Side-chain changes in a nanobody designed against a PX domain-containing protein

The target was a PX domain-containing protein from Bilateria.

Target sequence: MATKAKQDKIWFFDVTDPQLHPNGFTIYRVTCKVFMINSPESLTETVVWKRYNDFKQLFKAMFSLHRALHRRDKFPEFAKPKVFGIFEESVIEERRQSALRLLRFISEQPHLSNSNVLRKFLEVVLYF

Starting nanobody, numbered sequentially rather than by an antibody scheme: QVQLVESGGGLVQAGGSLRLSCAASGSISDILLQGWYRQAPGKERELVAAITSEGITNYADSVKGRFTISRDNAKNTVYLQMNSLKPEDTAVYYCNFETVSFRGGSIGLNEYWGKGTPVTVSS

Predicted structure:
Amino acid sequence: MATKAKQDKIWFFDVTDPQLHPNGFTIYRVTCKVFMINSPESLTETVVWKRYNDFKQLFKAMFSLHRALHRRDKFPEFAKPKVFGIFEESVIEERRQSALRLLRFISEQPHLSNSNVLRKFLEVVLYF
Amino acid sequence: QVQLVESGGGLVQAGGSLRLSCAASGSISDILLQGWYRQAPGKERELVAAITSEGITNYADSVKGRFTISRDNAKNTVYLQMNSLKPEDTAVYYCNFETVSFRGGSIGLNEYWGKGTPVTVSS
Repeated sequence: MATKAKQDKIWFFDVTDPQLHPNGFTIYRVTCKVFMINSPESLTETVVWKRYNDFKQLFKAMFSLHRALHRRDKFPEFAKPKVFGIFEESVIEERRQSALRLLRFISEQPHLSNSNVLRKFLEVVLYF
Repeated sequence: QVQLVESGGGLVQAGGSLRLSCAASGSISDILLQGWYRQAPGKERELVAAITSEGITNYADSVKGRFTISRDNAKNTVYLQMNSLKPEDTAVYYCNFETVSFRGGSIGLNEYWGKGTPVTVSS
């Protein structure tokens, strides 16, 4: 019998504003709103900036958690790595959509949203 | 080099109990998952129990209610309490740790396996 993670928070994510970083990669604005399910006044908002590799590593860690707990929900596919064309608008948009799908899936799964992985992913990082 | 060391296996009569332990030798990153797997002769390795760093557990249907996985954060150790043992629990039991590292917002994953500890449950 699996111990089910308790849902005690509501999470909302958005991934917007792709921009070219001076070091030659695209960064995306991740907006996270979260509140305790029984206390809507606890709402907090966090904004962090992330790149494709950050989302890819998040995907790998969350997939490992999900698979280990034998969850029935299908895990979303994530945008595959590319060597060429990484600055094309279609690639940037595909990666933005993949990141958003991943974060929304995480928000729906208490065993993922309560993880130390998500918490660390949302810690503020100065991208320079 | 990190190695996982299992202990607590052996021979036990049906209905008996064993407690398996698995500890990491050396310095280890933040733990994401710890688990126990088993492989019986002629069968594929199967998950027995898993526990996350947040305490969420999962068990194979065949062991639910009889086995309990637990962890000791201070010692990076995972345990498997095995009660009401049956002959079909006879297998080599392996522990598995998955760890995550965080460096400047980047996530790294590592996986470690123990060498296994045999458990025999006699009729």

All structures were modeled, and every effect on binding is a prediction drawn from them, not a measurement.

In round 1, modeling suggested that, upon Ile56→Thr in CDR2 and Arg103→Ala in CDR3, the binder retained the affinity of the starting design, which remained the running best. Ile56 had rested against the target's Ala5, Leu69 and His111, whereas the smaller threonine kept only Leu69, and neighboring contacts with the target's N-terminus lapsed. Position 103 had no stable partner in either form. The contacts did not explain why these losses were tolerated.

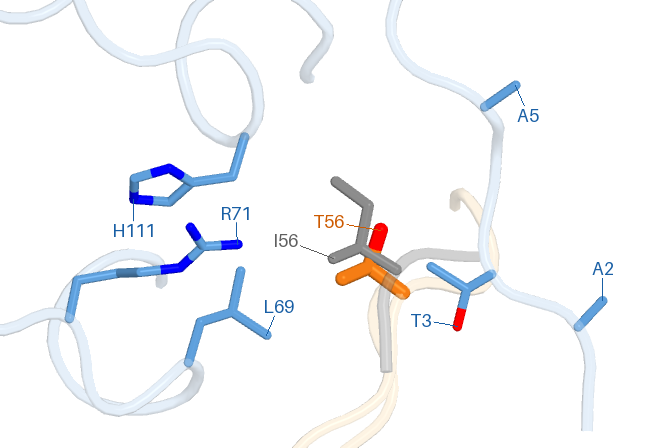
Ile56→Thr near the target's Ala5, Leu69 and His111, with the old side chain gray, the new one orange and target residues blue. Only one of the repeated predictions is pictured each time, with dashes for its possible hydrogen bonds; the text follows the consensus of the predictions, so the two can differ.

After Leu33→Val in CDR1 and Glu111→Lys in CDR3, the round 2 binder was predicted to hold the target more loosely than the running best did. Leu33 had lain against the target's helical residues Leu65 and Ala68, while Glu111 had no lasting contact. The variant could not be placed reliably, and the cost could not be divided between the shorter side chain and the charge reversal.

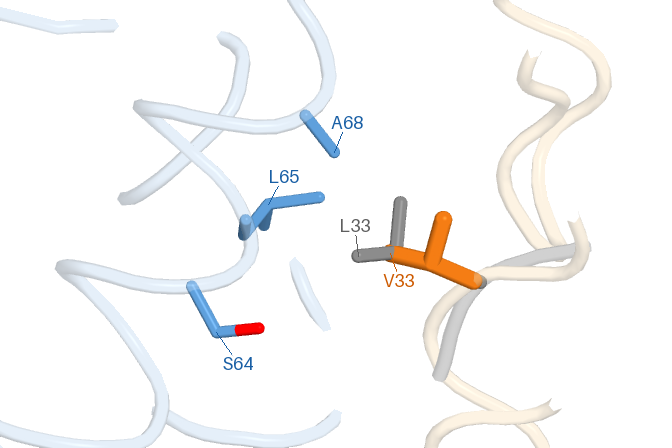
Leu33→Val beside the target's Ser64, Leu65 and Ala68.

In silico, Asn58→Lys in CDR2 lowered affinity in round 3. Asn58 had touched the target's Ala2 and Leu69 and hydrogen-bonded to the backbone of its Ala68. No dependable model of the variant complex emerged, but a long, positively charged side chain may fit poorly at a site close to the target's His70 and Arg71.

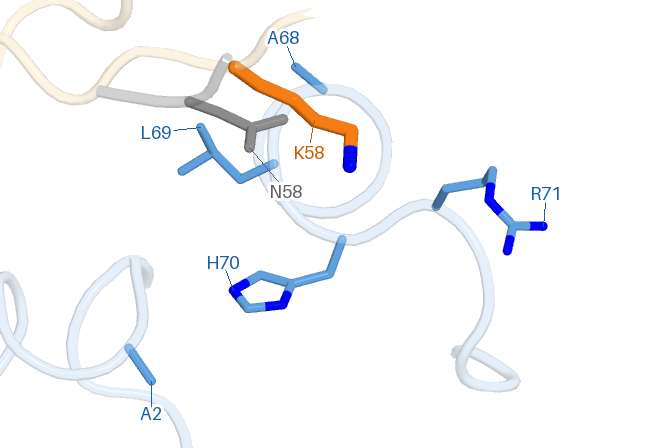
Asn58→Lys among the target's Ala2, Ala68, Leu69, His70 and Arg71.

As far as predicted binding went, Ile31→Leu in CDR1 was neutral in round 4 and was not kept. Both isomers only grazed the target's Asn116, as would suit a peripheral position. Small shifts elsewhere, including a new hydrogen bond from the binder's Ser106 to the target's Asp54, brought no net benefit.

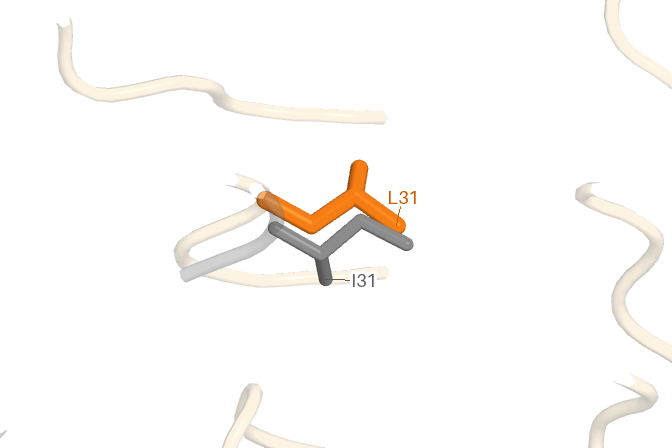
Ile31→Leu, with no target residue close enough to be drawn.

Relative to the running best, Glu54→Pro and Tyr59→Leu, both in CDR2, weakened the modeled association in round 5. Glu54 had skirted the target's Asn114 to Asn116, and Tyr59 had brushed its Met1. The variant's placement was uncertain. Proline restricts the backbone and may have distorted the loop, although the loss of tyrosine could equally have been responsible.

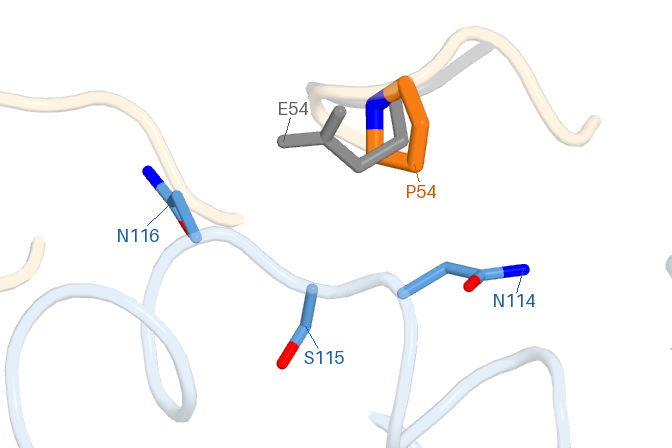
Glu54→Pro near the target's Asn114, Ser115 and Asn116.

In round 6, modeling suggested that, upon Ile56→Leu and Thr57→Phe in CDR2, the binder gained a great deal of affinity, and this variant became the running best. Leu56 kept the partners of isoleucine, the target's Ala5, Leu69 and His111. Phe57 preserved the main-chain pairing with the target's Thr3 and added packing against that residue, while the binder's Leu32 reached the target's Ala61. A better nonpolar fit around the target's N-terminal segment was a plausible cause, but neither change could be credited alone.

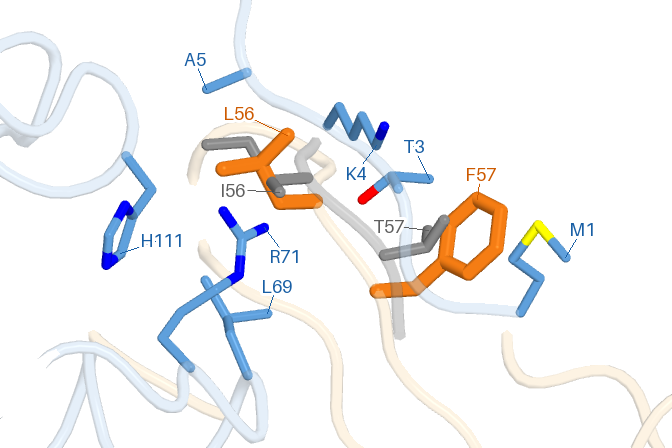
Ile56→Leu and Thr57→Phe with the target's Thr3, Ala5, Leu69 and His111.

After Leu56→Ser and the CDR3 change Phe102→Trp, the round 7 binder was predicted to hold the target far more loosely than the running best did. Serine made only glancing contact with the target's Thr3, Ala5 and Leu69 and no longer reached His111. Tryptophan lay against the target's Val125 instead of Lys120, the partner of phenylalanine. Lost nonpolar packing at position 56 may have contributed, but threonine had been tolerated there in the starting design, and the bulkier ring could also have mattered.

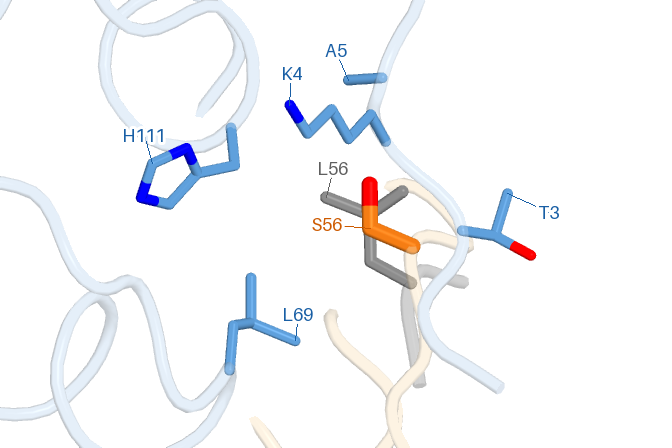
Leu56→Ser near the target's Thr3, Ala5, Leu69 and His111.

In silico, Leu109→Gln in CDR3 raised affinity in round 8, giving a new running best. Leucine had leaned on the target's Lys60 and Ala61. Glutamine stayed against Ala61 and formed hydrogen bonds to its backbone and to the target's Ser64. Backbone-mediated bonds also appeared from the binder's Glu54 to the target's Asn116 and from the binder's Ile107 to the target's Gln57. This stretch of helix apparently offered polar partners that an amide could use and a hydrocarbon could not.

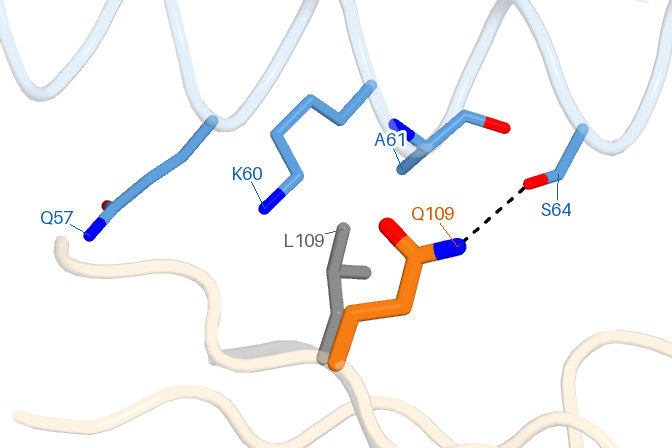
Leu109→Gln beside the target's Gln57, Lys60, Ala61 and Ser64.

As far as predicted binding went, Tyr59→Met in CDR2 was detrimental in round 9. Tyrosine had been in only marginal contact with the target's Met1 and Arg71. The variant gained a main-chain hydrogen bond with Met1 but lost the bond from the binder's Ile107 to the target's Gln57. The local contacts did not account for the decline; the ring may have supported the binder's own structure.

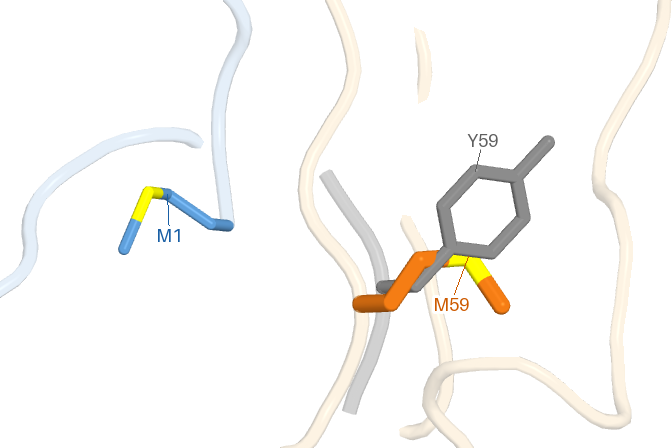
Tyr59→Met next to the target's Met1.

Relative to the running best, Gly55→Glu in CDR2 and Gly104→Ile in CDR3 weakened the modeled association in round 10. Position 55 lost its faint contact with the target's Thr3, and isoleucine, like glycine, merely brushed the target's Val125. The binder's Ile107 also came away from the target's Leu58. Glycine permits backbone angles that other residues disfavor, so either change may have strained its loop without adding a useful contact.

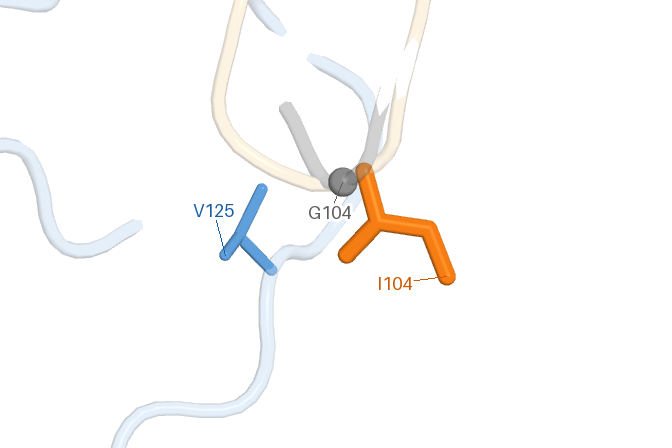
Gly104→Ile near the target's Val125.

In round 11, modeling suggested that, upon Leu33→Val in CDR1 and Asn58→Ser in CDR2, the binder gained affinity, and both changes were carried forward. Valine gave up the target's Ser64 but kept Leu65 and Ala68. Serine retained the hydrogen bond to the Ala68 backbone and the contact with Leu69, added a hydrogen bond to the target's His70, and touched its Ala2. The binder's Leu47 and Ala50 also settled against Ala68, suggesting that the smaller side chains allowed a closer approach. Val33 had been part of an unfavorable pair in round 2, so its own contribution remained unclear.

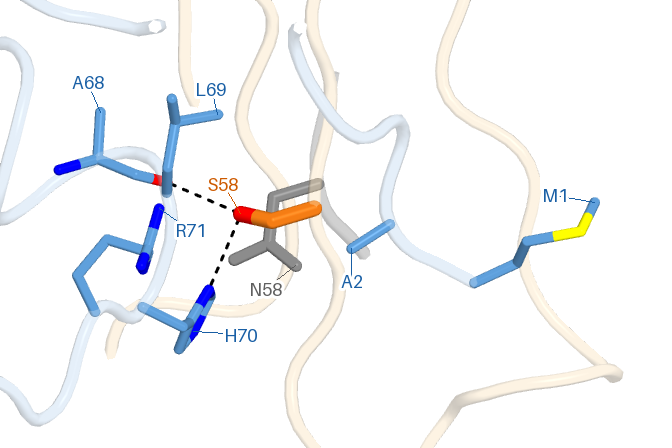
Asn58→Ser among the target's Ala2, Ala68, Leu69 and His70.

After Leu56→Val and the CDR3 change Glu98→Tyr, the round 12 binder was predicted to hold the target much more loosely than the running best did. Leu56 had nestled among the target's Thr3, Ala5, Leu69 and His111, and Glu98 had made a hydrogen bond to its Ser64 and a salt bridge with its Arg67. The variant had no trustworthy binding geometry. Valine has less reach and tyrosine lacks the negative charge, so either could have been costly.

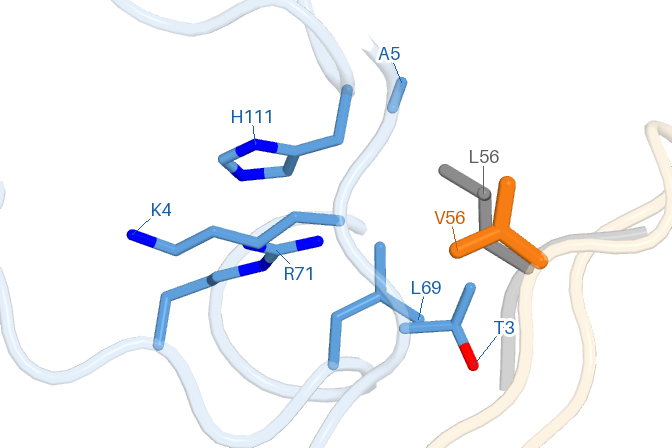
Leu56→Val near the target's Thr3, Ala5, Leu69 and His111.

In silico, Gln109→Met lowered affinity in round 13. Methionine lay against the target's Lys60 and Ala61, as leucine once had, without the hydrogen bonds to Ala61 and Ser64. New bonds from the binder's Tyr37 and Gly105 to the target's Arg67 and Lys50, respectively, did not offset this and other losses. With round 8, this suggested that position 109 benefited from hydrogen bonding more than from side-chain length.

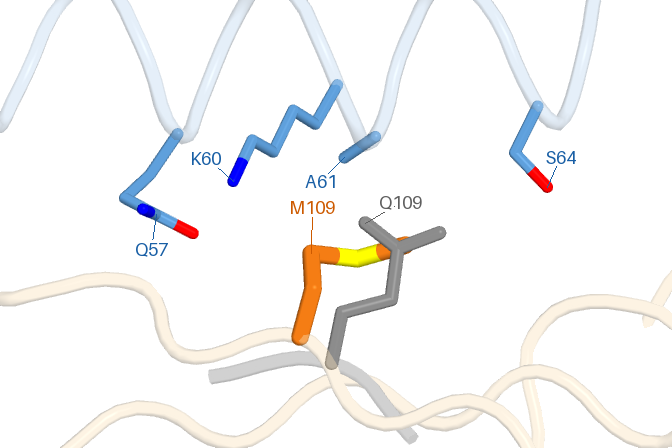
Gln109→Met beside the target's Gln57, Lys60, Ala61 and Ser64.

As far as predicted binding went, Gly105→Tyr in CDR3 was detrimental in round 14. Glycine had sat at the fringe of the target's Lys50, Asp54 and Val125. Tyrosine made firmer contact with Val125, but the binder's Ile107 stopped packing against the target's Gln57. The ring may have gained its contact at the expense of the loop's fit along the helix.

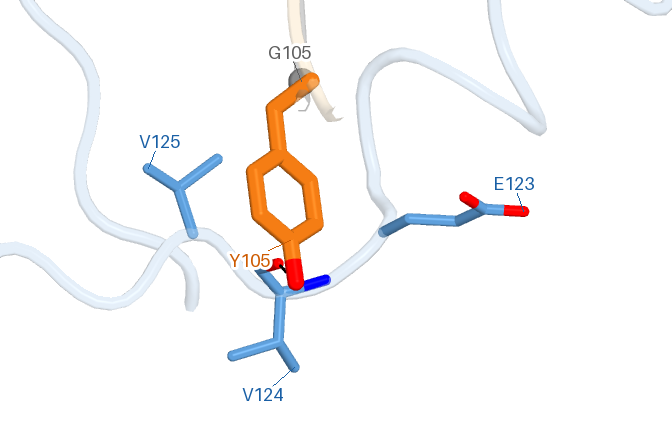
Gly105→Tyr near the target's Glu123, Val124 and Val125.

Relative to the running best, Val33→Leu in CDR1 and Ala50→Arg in CDR2 greatly weakened the modeled association in round 15. Leucine regained the target's Ser64, and arginine, like alanine, touched its Ala68. However, the binder's Leu47 lost the target's Ala68 and His70, and the binder's Leu32 lost Ala61. Added bulk may have pushed the surfaces apart. Arginine was the likelier cause, since earlier running bests had accommodated Leu33, but it was not tested alone.

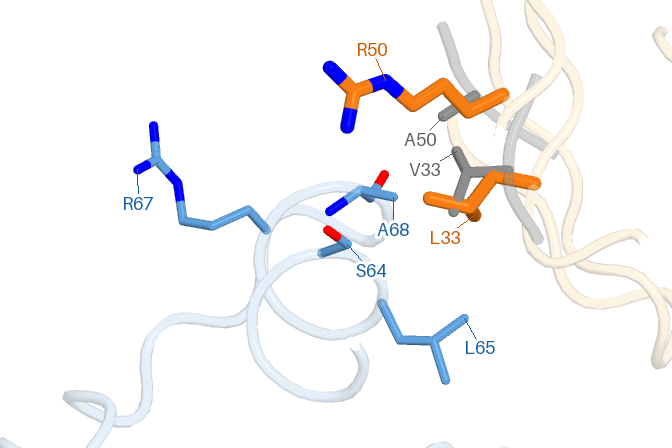
Val33→Leu and Ala50→Arg facing the target's Ser64, Leu65, Arg67 and Ala68.

In round 16, modeling suggested that, upon Phe57→Tyr, the binder retained its affinity, and phenylalanine stayed in place. Tyrosine kept the main-chain pairing and packing with the target's Thr3 and made a further hydrogen bond to it through the backbone, while minor packing with the target's His70 and Phe121 was lost elsewhere. The added hydroxyl appeared to be dispensable.

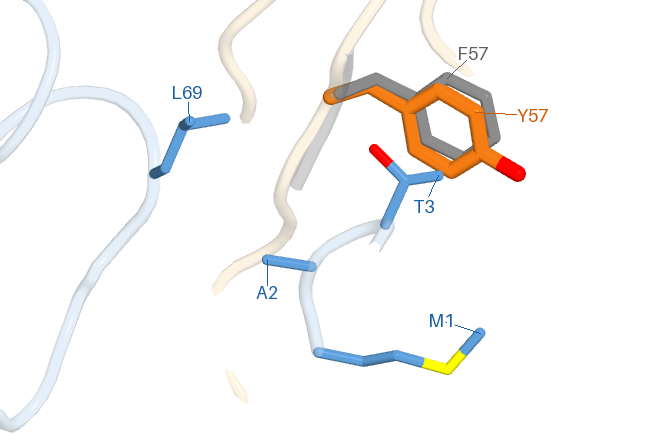
Phe57→Tyr beside the target's Met1, Ala2, Thr3 and Leu69.

After Glu54→Leu in CDR2 and Glu98→Asp in CDR3, the round 17 binder was predicted to hold the target far more loosely than the running best did. Glu54 had touched the target's Ser115 and hydrogen-bonded to its Asn116 backbone, and Glu98 had engaged its Ser64 and Arg67. The modeled complex was too uncertain to interpret. A leucine side chain cannot form hydrogen bonds, and aspartate, although still acidic, may have been too short to reach these partners.

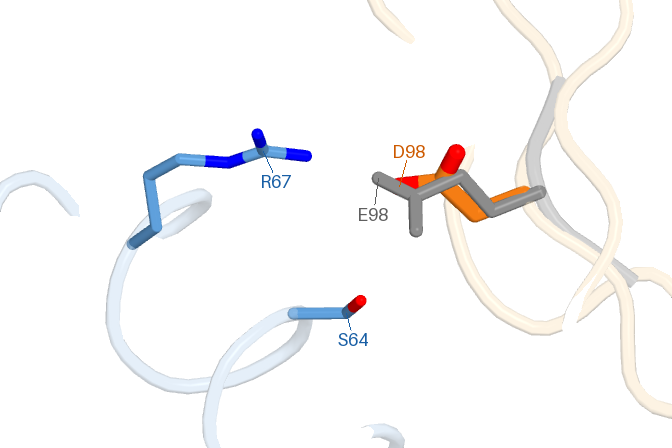
Glu98→Asp laid onto the earlier design's pose, with the target's Ser64 and Arg67.

In silico, Thr52→Ser and Leu56→Ile in CDR2 sharply lowered affinity in round 18. Thr52 had rested on the target's Leu65 and Leu69, and Leu56 on Leu69 and the nearby Thr3, Ala5 and His111. No reliable arrangement was found for the variant. Removing a methyl group and moving a branch point may together have loosened the packing around Leu69, though their separate effects were unresolved.

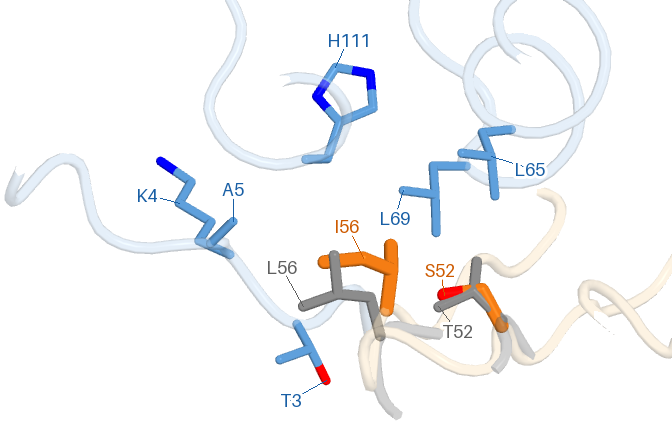
Leu56→Ile and Thr52→Ser laid onto the earlier design's pose, with the target's Thr3, Ala5, Leu65, Leu69 and His111.

The best design overall came from round 11 and carried Leu33→Val, Ile56→Leu, Thr57→Phe, Asn58→Ser and Leu109→Gln. It was predicted to bind far better than the starting design, with moderate confidence in the modeled interface.

Final sequence: QVQLVESGGGLVQAGGSLRLSCAASGSISDILVQGWYRQAPGKERELVAAITSEGLFSYADSVKGRFTISRDNAKNTVYLQMNSLKPEDTAVYYCNFETVSFRGGSIGQNEYWGKGTPVTVSS

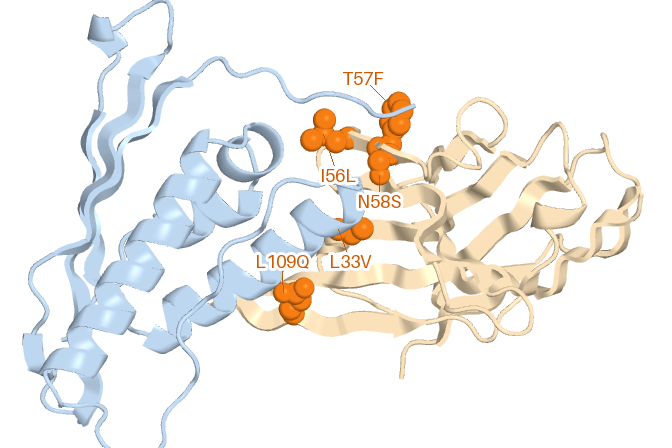
The final complex, with the target pale blue, the binder pale orange and side chains that differ from the start as orange spheres.

The predictions favored a close nonpolar fit to the target's helix at Leu65, Ala68 and Leu69, supplied by the binder's Leu32, Val33, Leu47, Ala50, Thr52 and Leu56. Beside it, they favored leucine at binder position 56 together with phenylalanine or tyrosine at 57, pairing through the backbone with the target's Thr3, and a small polar residue at 58 facing the Ala68 backbone and His70. In CDR3, the best-isolated preference was for glutamine at 109, hydrogen-bonding to the target's Ala61 and Ser64, while Phe102 and Ile107 covered the target's Val117, Lys120, Leu58 and Phe121. Glutamates at binder positions 54 and 98, engaging the target's Asn116 and its Ser64 and Arg67, appeared worth keeping, although they were only changed in combinations.

The predictions disfavored lysine at binder position 58, nonpolar side chains at 109, methionine in place of Tyr59 and a bulky ring in place of Gly105. Less certainly, because the evidence came from paired changes, they argued against arginine at 50, replacing Gly55 or Gly104, and trimming Thr52 or Leu56.